Tuning an antibody Fv against Staphylothermus marinus peptidyl-tRNA hydrolase

The surface this antibody covers is a mostly helical patch on peptidyl-tRNA hydrolase from Staphylothermus marinus, with the enzyme's N-terminus at its edge. Aromatic and aliphatic side chains lie there alongside charges of both signs. All structures and binding effects described here, however plausible, are computed rather than measured.

Target sequence: MLRNTEYKQVIIVRTDIKMSKGKLAVQVAHAAVSAAFEAYKKKREWFLEWWATGQKKIVVKGGSERDLLKYAEMAKKKDLPVAIIRDAGLTELPPNTLTAVGIGPGPSRKIDEITGDLKLL

Starting Fv: VH: EVQLVQSGAEVKKPGSSVKVSCKASGYTSPLTIMHWVRQAPGQGLEWIGEILVVVSYTKYNQKFKDRATLTVDKSTSTAYMELSSLRSEDTAVYYCARADLLSPVLTLDVWGQGTLVTVSS VL: DIQMTQSPSSVSASVGDRVTITCKASQSVSLLLAWYQQKPGKSPKLLIYKGNNLYSGVPSRFSDSGSGTDFTLTISSLQPEDFATYFCQQYVSVPFTFGGGTKVEIK

Modelled complex:
Amino acid sequence: MLRNTEYKQVIIVRTDIKMSKGKLAVQVAHAAVSAAFEAYKKKREWFLEWWATGQKKIVVKGGSERDLLKYAEMAKKKDLPVAIIRDAGLTELPPNTLTAVGIGPGPSRKIDEITGDLKLL
Amino acid sequence: EVQLVQSGAEVKKPGSSVKVSCKASGYTSPLTIMHWVRQAPGQGLEWIGEILVVVSYTKYNQKFKDRATLTVDKSTSTAYMELSSLRSEDTAVYYCARADLLSPVLTLDVWGQGTLVTVSS
Amino acid sequence: DIQMTQSPSSVSASVGDRVTITCKASQSVSLLLAWYQQKPGKSPKLLIYKGNNLYSGVPSRFSDSGSGTDFTLTISSLQPEDFATYFCQQYVSVPFTFGGGTKVEIK
């Protein structure tokens, strides 16, 4: 069923580096939680609507660090909640490796302007 | 079922401070937002601020930001509102009220009984 | 800040009457509007949240209509326990703001 005021969160993952399934899952979780908290702080209506309607999340392939930073900057310019996730480096990745960008929660149409062409993970 | 029990009425002199407590009993959600609202005699309701209990993240009505301090003591399930530099205009009943992010309601569904604070010379 | 304007400030009514109370927001609050009932000496009680969702234990004679900026609370058949003051409240953005209240009194 299509909702007229649909809210979602999109997590963009780094695809030019290798991550185990477990590491990737944790990075997605970090991005989801951090971006949601940004929405709680700055976009109360969007957070509450998304929270109440099932917390829809979509994970997409993003490419390189530079690509992910570009999407993050585009999201900031549209006044969307954004979280940039860097791994602490206690595992298989170097310290401070950018792994994911979380965008939203926010209106689906507004987020699609940034991520609509990215392929699902 | 949660209940909110507030500390007793207080009489204060101008320039002093008051600290009102709000103890939660019964089931308490881990994602509680505790709000503080006041009502001057014969007047409407005025929102002071809120605290997201789990991380003690606060938001204040700008009107009170320099004088109000919201805190929580998780070990006793007690929230506090401190208001400093009291004036006669601060005479009001002060309420705590909670919202629960794990509930579909997401607004002020449980209220304390209120605490009368009287500021007089 | 979003200002909430209620009207009327008071209404005199009899048991069985239909009572309507309006609430107008200075900018859109979507459906994130709540109604509270307050009796003298008591704390407010939540009646309705997010459009027309009745809070637990609230009788079906209470309803809300509207969205965006204009909302109406309706009590379809006033009962003796409904004589109270009613407040609307937006919770779309901080600071949360309340209407000035509508006192429903016995005629």
């Amino acid at each position: 069923m299509l909702r007229n005021t649909e809210y979602k969160q999109v997590i963009i993952v780094r695809t030019d580096i290798k991550m185990s399934k477990g590491k990737l899952a944790v990075q997605v979780a970090h991005a989801a939680v951090s971006a949601a908290f940004e929405a709680y702080k700055k976009k109360r209506e969007w957070f509450l609507e998304w929270w109440a309607t099932g917390q829809k999340k979509i994970v997409v392939k993003g490419g390189s660090e530079r690509d992910l930073l570009k999407y993050a900057e585009m999201a900031k310019k549209k006044d969307l909640p954004v979280a940039i996730i860097r791994d602490a480096g206690l595992t298989e990745l170097p310290p401070n490796t950018l792994t994911a960008v979380g965008i939203g929660p926010g209106p689906s149409r507004k987020i699609d302007e940034i991520t609509g062409d990215l392929k699902l993970l | 079922e949660v209940q909110l029990v507030q500390s007793g009425a207080e009489v204060k002199k101008p320039g002093s401070s008051v600290k009102v407590s709000c103890k939660a009993s019964g089931y308490t959600s881990p994602l509680t937002i505790m709000h503080w609202v006041r009502q001057a005699p014969g007047q409407g309701l005025e929102w002071i601020g809120e605290i997201l209990v789990v991380v003690s993240y606060t938001k204040y009505n700008q009107k009170f930001k320099d004088r109000a301090t919201l805190t929580v003591d998780k070990s006793t399930s007690t929230a506090y509102m401190e208001l400093s530099s009291l004036r006669s205009e601060d005479t009001a009943v002060y309420y705590c009220a909670r919202a629960d992010l794990l509930s579909p309601v997401l607004t002020l569904d449980v209220w304390g009984q209120g605490t009368l604070v009287t500021v007089s010379s | 800040d979003i200002q909430m304007t209620q009207s009327p400030s008071s209404v005199s009514a009899s048991v069985g009457d239909r009572v309507t109370i309006t609430c107008k927001a200075s900018q859109s609050v979507s459906l994130l509007l709540a109604w509270y009932q307050q009796k003298p000496g008591k704390s407010p009680k939540l009646l309705i949240y997010k459009g027309n969702n009745l809070y637990s234990g609230v009788p079906s004679r209470f309803s809300d209509s509207g969205s965006g900026t204009d909302f109406t609370l309706t009590i379809s058949s006033l009962q003796p326990e409904d004589f109270a003051t009613y407040f609307c409240q937006q919770y779309v953005s901080v600071p949360f703001t309340f209407g000035g209240g509508t006192k429903v009194e016995i005629k």

Numbering runs sequentially along each chain, not by an antibody scheme. Antibody residues are labelled heavy or light, and unlabelled residues belong to the target. At the start, the heavy chain covers Phe37, Tyr40, Lys41, Phe47, Leu48 and Trp51, and heavy Glu50 forms a salt bridge with Arg44. The light chain meets Arg44, Glu45 and Glu49. Each variant is built on the best design so far, the current lead, and compared with it.

The first variant combines heavy I33V in CDR-H1 with light V92A in CDR-L3, and the prediction is affinity-enhancing. Heavy Val33 only grazes Tyr40, which the isoleucine rested against. Light Ala92 trades packing against Glu45 for a hydrogen bond between their backbones, and light Ser30 gains a hydrogen bond to Glu49. The light chain may be seating better, though the two effects cannot be separated here. Both replacements carry forward.

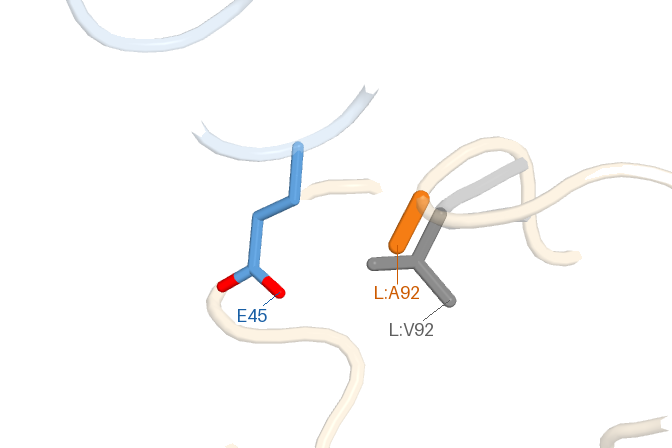
Light V92A beside Glu45, with the old side chain in gray, the new one in orange and the target in blue. Each close-up shows one of several predicted models, with close polar atoms joined by dashes; the text counts only contacts that most of the models share.

Relative to the current lead, heavy L101F in CDR-H3 with light A92H weakens the predicted association. Heavy Phe101 keeps the leucine's Tyr40 contact and backbone hydrogen bond to Trp51, and adds packing against Phe47 and Trp51. Light His92 touches and hydrogen-bonds Glu45, but the backbone-to-backbone bond goes. The added contacts do not explain the decline, and neither replacement is kept.

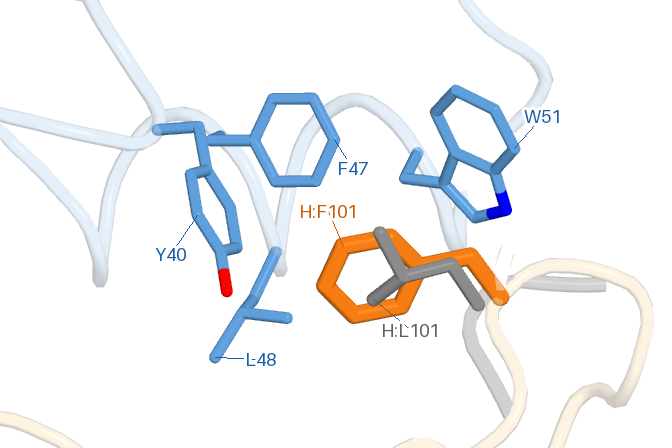
Heavy L101F among target Tyr40, Phe47, Leu48 and Trp51.

With light K50R in CDR-L2 and light F96Y in CDR-L3, predicted binding improves greatly. Light Arg50 preserves the salt bridge to Glu49, reaches Ala52 and sheds the lysine's close approach to the positive Arg3. Light Tyr96 hydrogen-bonds Arg44, which phenylalanine hardly reached, while light Ser30 engages both Glu45 and Glu49 more fully. Better polar pairing along this charged stretch is the likely reason. This becomes the current lead.

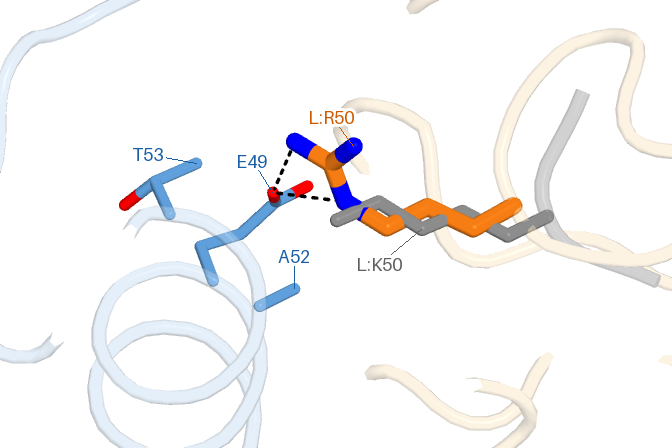
Light K50R with target Glu49, Ala52 and Thr53.

Light L31N with light L32R, both in CDR-L1, greatly weakens modelled binding. Light Asn31 loses the backbone hydrogen bond to Glu49. Light Arg32 gains a salt bridge to Glu49 and a bond to the Leu48 backbone, but gives up the leucine's Glu45 contact. Hydrogen bonds from light Ser30 to Glu49 and heavy Glu50 to Tyr40 also vanish, so the new charge pair seems poor compensation for a disrupted network.

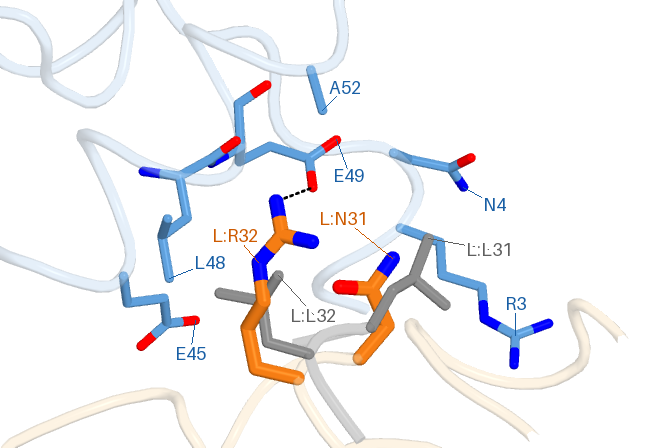
Light L31N and L32R near target Arg3, Glu45, Leu48 and Glu49.

Heavy Y57I in CDR-H2 with light V29T in CDR-L1 is computed to be affinity-reducing. Heavy Tyr57 spans Phe37, Tyr40 and Lys41, whereas isoleucine reaches only Phe37. Light Thr29 loses a marginal touch on Glu45, and light Ser30 loses its hydrogen bond to that residue. Removing the broad aromatic face plausibly contributes, and the lead stands.

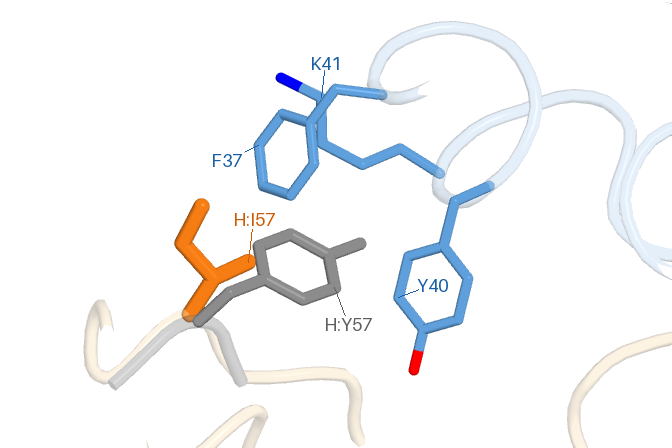
Heavy Y57I beside target Phe37, Tyr40 and Lys41.

Compared with the current lead, light L31Y leaves the predicted association about the same. Either residue bonds to Glu49 through its backbone, which probably explains why the side chain matters little. Light Ser30 loses its hydrogen bond to Glu45 at no evident cost. The leucine stays.

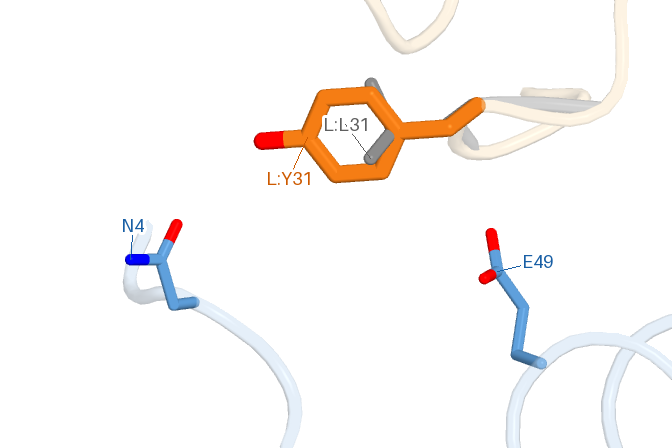
Light L31Y with target Asn4 and Glu49.

As for heavy Y57D with heavy L101W, predicted binding suffers badly. Heavy Asp57 holds Phe37 but releases Tyr40 and Lys41. Heavy Trp101 adds packing against Phe47 and Trp51, as phenylalanine did, while light Ser30 loses much of its contact with the glutamates. Either the missing ring in CDR-H2 or the extra bulk in CDR-H3 could be responsible, and both replacements are dropped.

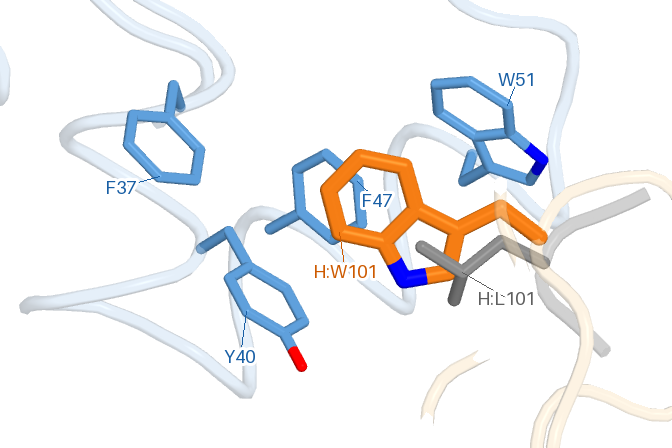
Heavy L101W among target Phe37, Tyr40, Phe47 and Trp51.

Light S30G with light R50K slightly weakens computed binding. Glycine lacks the hydroxyl of light Ser30, and the hydrogen bonds to Glu45 and Glu49 disappear. Light Lys50 retains the Glu49 salt bridge but not the Ala52 contact, and light Leu31 and light Leu32 also let go of Glu49. The penalty is small for so much lost contact, but the lead stays.

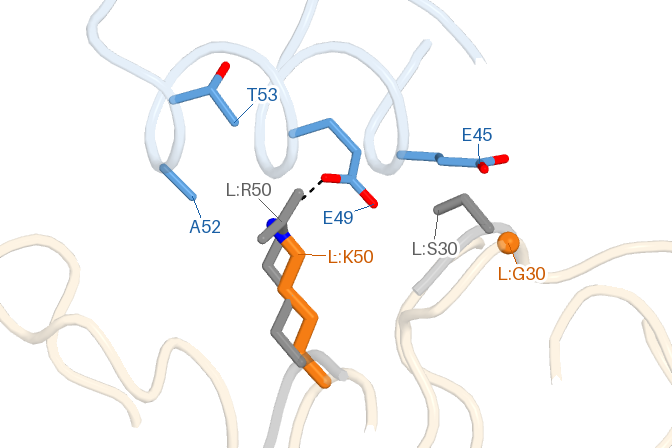
Light S30G and R50K with target Glu45, Glu49, Ala52 and Thr53.

For light A92V alone, the prediction is strongly affinity-reducing. Valine keeps both the backbone hydrogen bond and the packing that alanine now has with Glu45. The losses appear at light Ser30, which no longer bonds to Glu45 or nestles against either glutamate. The branched side chain may disturb how the neighbouring CDR-L1 sits. This reversion isolates the value of light Ala92, which is retained.

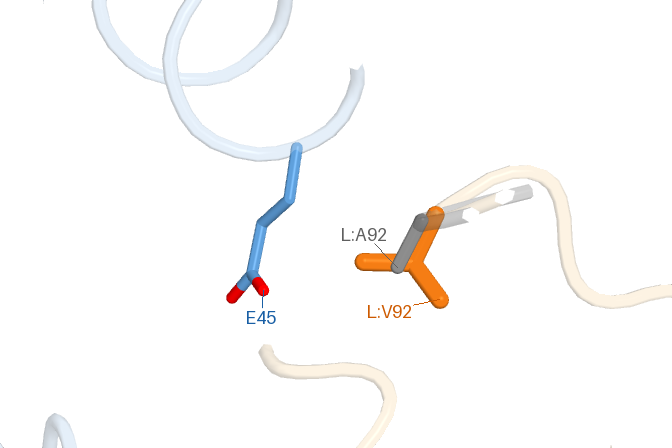
Light A92V next to target Glu45.

Relative to the current lead, light Y96F weakens the modelled association. Removing the hydroxyl removes the hydrogen bond to Arg44 and leaves the ring scarcely in contact, while light Ser30 loses packing against Glu49. Since this replacement comes alone, it is good evidence that Arg44 prefers a polar partner here.

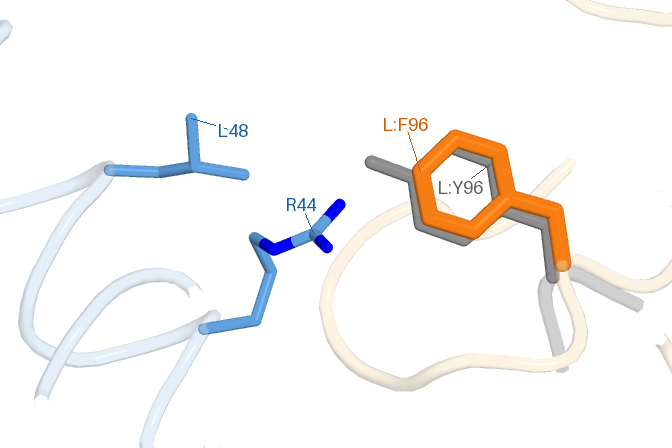
Light Y96F with target Arg44 and Leu48.

With heavy V33I and light R50K, predicted binding suffers. Heavy Ile33 regains Tyr40, but heavy Leu101 shifts from Tyr40 to Phe47 and heavy Leu106 loses Trp51. Light Lys50 again keeps the salt bridge and forfeits Ala52. That fits a preference for arginine without isolating it, and neither reversion is kept.

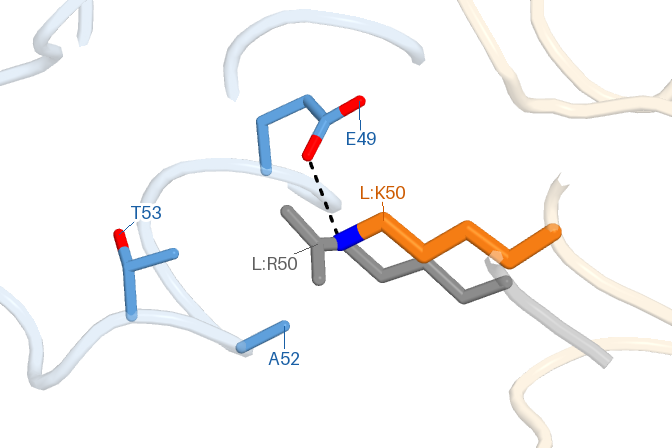
Light R50K beside target Glu49, Ala52 and Thr53.

Light Y96E slightly strengthens predicted binding. The hydrogen bond to Arg44 becomes a salt bridge, so that arginine now has carboxylate partners from both chains, which probably suits its charge better. Heavy Leu52 and heavy Val55 pick up Tyr40 and Phe37 respectively, and heavy Lys59 bonds to the Tyr40 backbone, although light Tyr91 loses Leu48. This variant becomes the current lead.

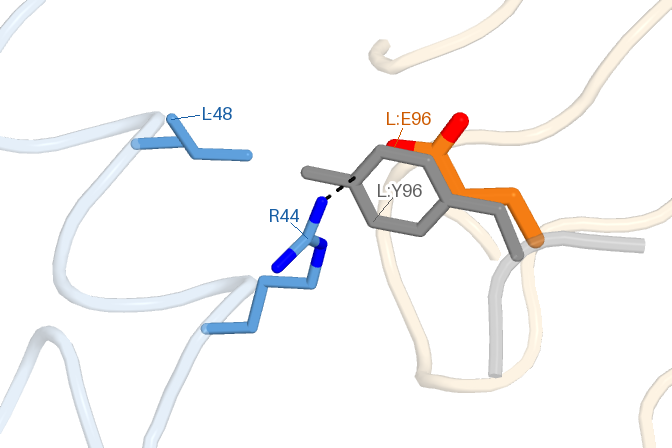
Light Y96E with target Arg44 and Leu48.

Heavy V33I with light L31S comes out roughly affinity-neutral in the prediction. Heavy Ile33 here only brushes Tyr40, like the valine. Light Ser31 keeps the backbone bond to Glu49, adds another hydrogen bond to it and touches Leu2. These extra contacts bring no clear benefit, so the lead is unchanged.

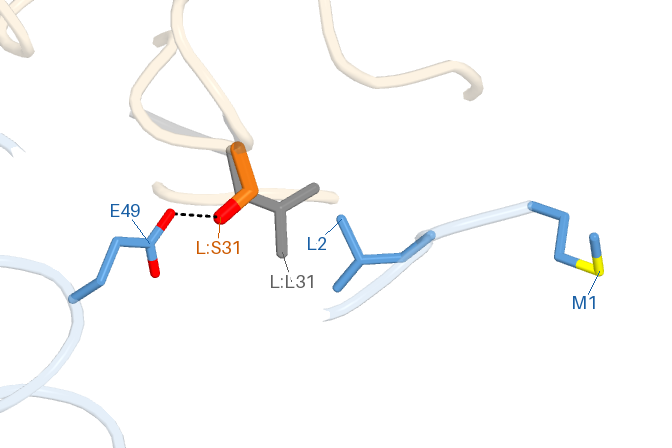
Light L31S near target Met1, Leu2 and Glu49.

Against the current lead, heavy Y57E with light V94W in CDR-L3 weakens the computed association. Heavy Glu57 retains Phe37 and Lys41 but loses Tyr40, as does heavy Lys59. Light Trp94 extends beyond the valine's Arg44 contact to Lys41 and Lys42. Poorer coverage of Tyr40 may outweigh that gain, though the bulky tryptophan could carry its own cost.

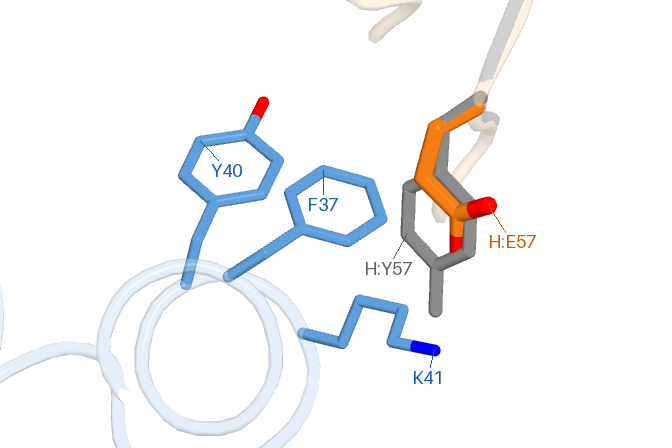
Heavy Y57E beside target Phe37, Tyr40 and Lys41.

In the case of heavy V33I with heavy Y57F, predicted binding is essentially unaffected. Heavy Phe57 covers Phe37, Tyr40 and Lys41 just as tyrosine does, and heavy Ile33 makes firmer contact with Tyr40. Unless the two effects cancel, the ring of heavy Tyr57 matters more than its hydroxyl. Neither replacement is adopted.

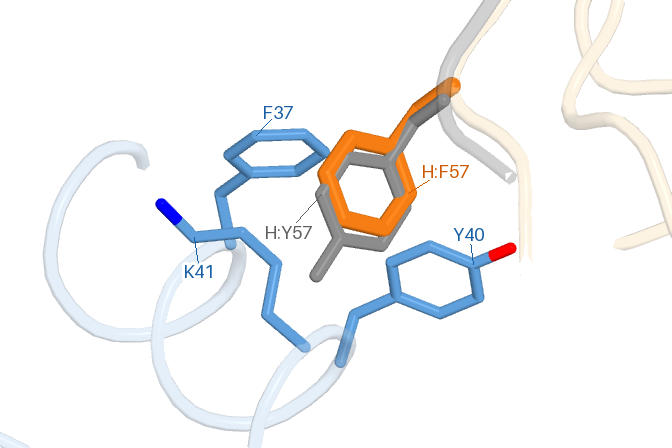
Heavy Y57F with target Phe37, Tyr40 and Lys41.

Heavy Y57M with light L32H sharply weakens modelled binding. Methionine still reaches the tyrosine's partners, but heavy Leu52 and heavy Lys59 come away from Tyr40. Light His32 keeps Leu48 and hydrogen-bonds Glu49, while losing the leucine's packing against both glutamates. As with arginine there, a polar bond may be a poor substitute for nonpolar fit, though the methionine could share the blame.

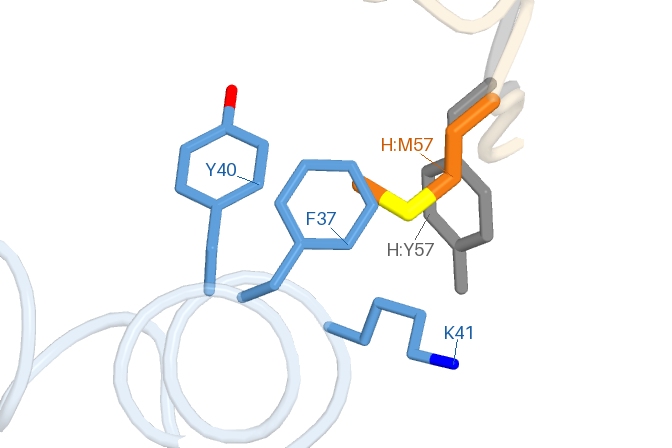
Heavy Y57M near target Phe37, Tyr40 and Lys41.

Light L31S with light E96F is predicted to be affinity-reducing. Light Ser31 maintains the backbone bond to Glu49, whereas light Phe96 gives up the salt bridge and hardly meets Arg44. Several CDR-H2 contacts with Phe37 and Tyr40 also go. Phenylalanine is the likelier cause, since it was unfavorable alone and the serine appeared tolerated earlier.

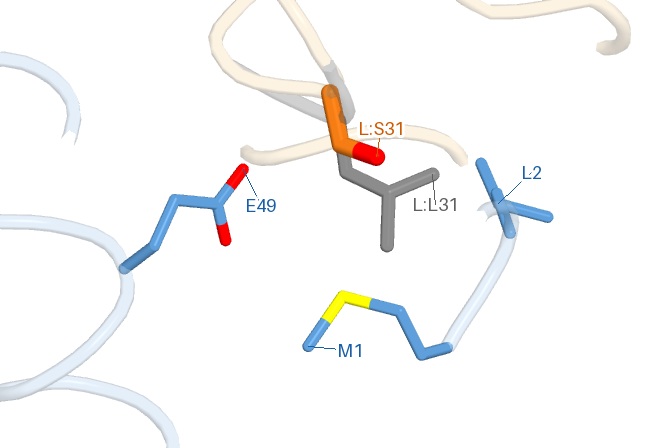
Light L31S with target Met1, Leu2 and Glu49.

Relative to the current lead, heavy V55F in CDR-H2 with light R50G weakens the expected association. Heavy Phe55 touches Phe37 as valine did and finds no new partner. Light Gly50 has no side chain to offer Glu49 or Ala52 and merely skims Met1, while light Ala92 loses packing against Glu45. Losing the arginine is the more obvious explanation, and the pair is not kept.

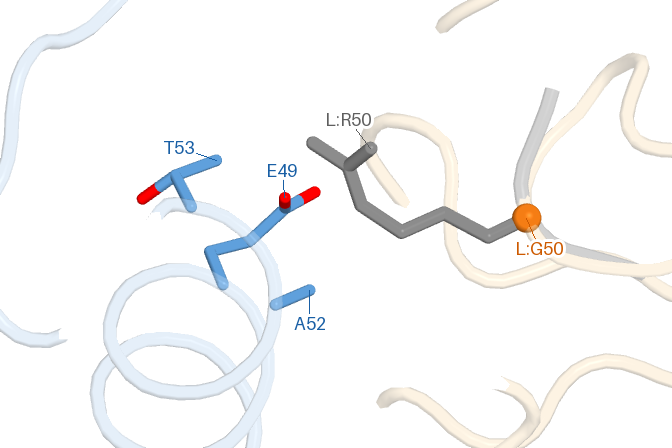
Light R50G beside target Glu49, Ala52 and Thr53.

The best design overall is the one produced by light Y96E. It differs from the start by heavy I33V and light K50R, V92A and F96E, and is predicted to bind far better, with a confidently modelled interface.

Final Fv: VH: EVQLVQSGAEVKKPGSSVKVSCKASGYTSPLTVMHWVRQAPGQGLEWIGEILVVVSYTKYNQKFKDRATLTVDKSTSTAYMELSSLRSEDTAVYYCARADLLSPVLTLDVWGQGTLVTVSS VL: DIQMTQSPSSVSASVGDRVTITCKASQSVSLLLAWYQQKPGKSPKLLIYRGNNLYSGVPSRFSDSGSGTDFTLTISSLQPEDFATYFCQQYASVPETFGGGTKVEIK

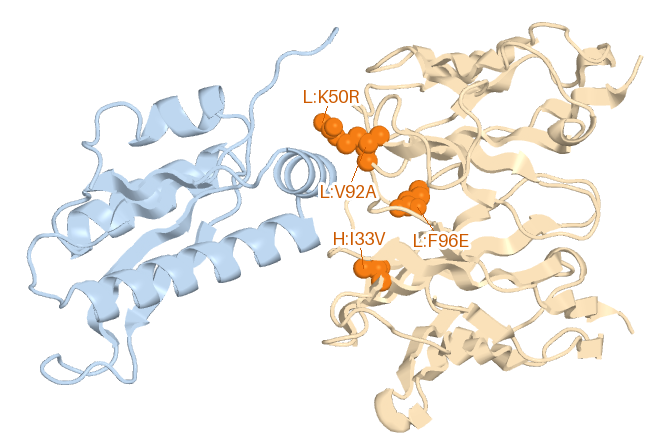
The whole final complex, with the target in pale blue, the binder in pale orange and side chains that differ from the start as orange spheres.

For this target, the predictions favor a light chain that complements the charged stretch. The clearest evidence, from single replacements, supports a small alanine at light 92 against Glu45 and a polar partner for Arg44 at light 96, with glutamate slightly ahead of tyrosine. Paired replacements suggest keeping arginine at light 50 for Glu49 and Ala52, serine at light 30 for the glutamates, and leucine at light 32 across Glu45, Leu48 and Glu49. Light 31 works mainly through its backbone and accepts leucine, tyrosine or serine.

On the heavy chain, they favor an aromatic ring at heavy 57 over Phe37, Tyr40 and Lys41, and leucine at heavy 101, although neither position was varied alone. Heavy Glu50 and heavy Leu106, never replaced, supply further polar and hydrophobic contacts. The things to avoid are valine at light 92 and phenylalanine at light 96 and, less certainly, nonaromatic residues at heavy 57, large aromatics at heavy 101, and arginine or histidine at light 32. Added contacts often bring no predicted gain, so check what each replacement costs the neighbouring loops.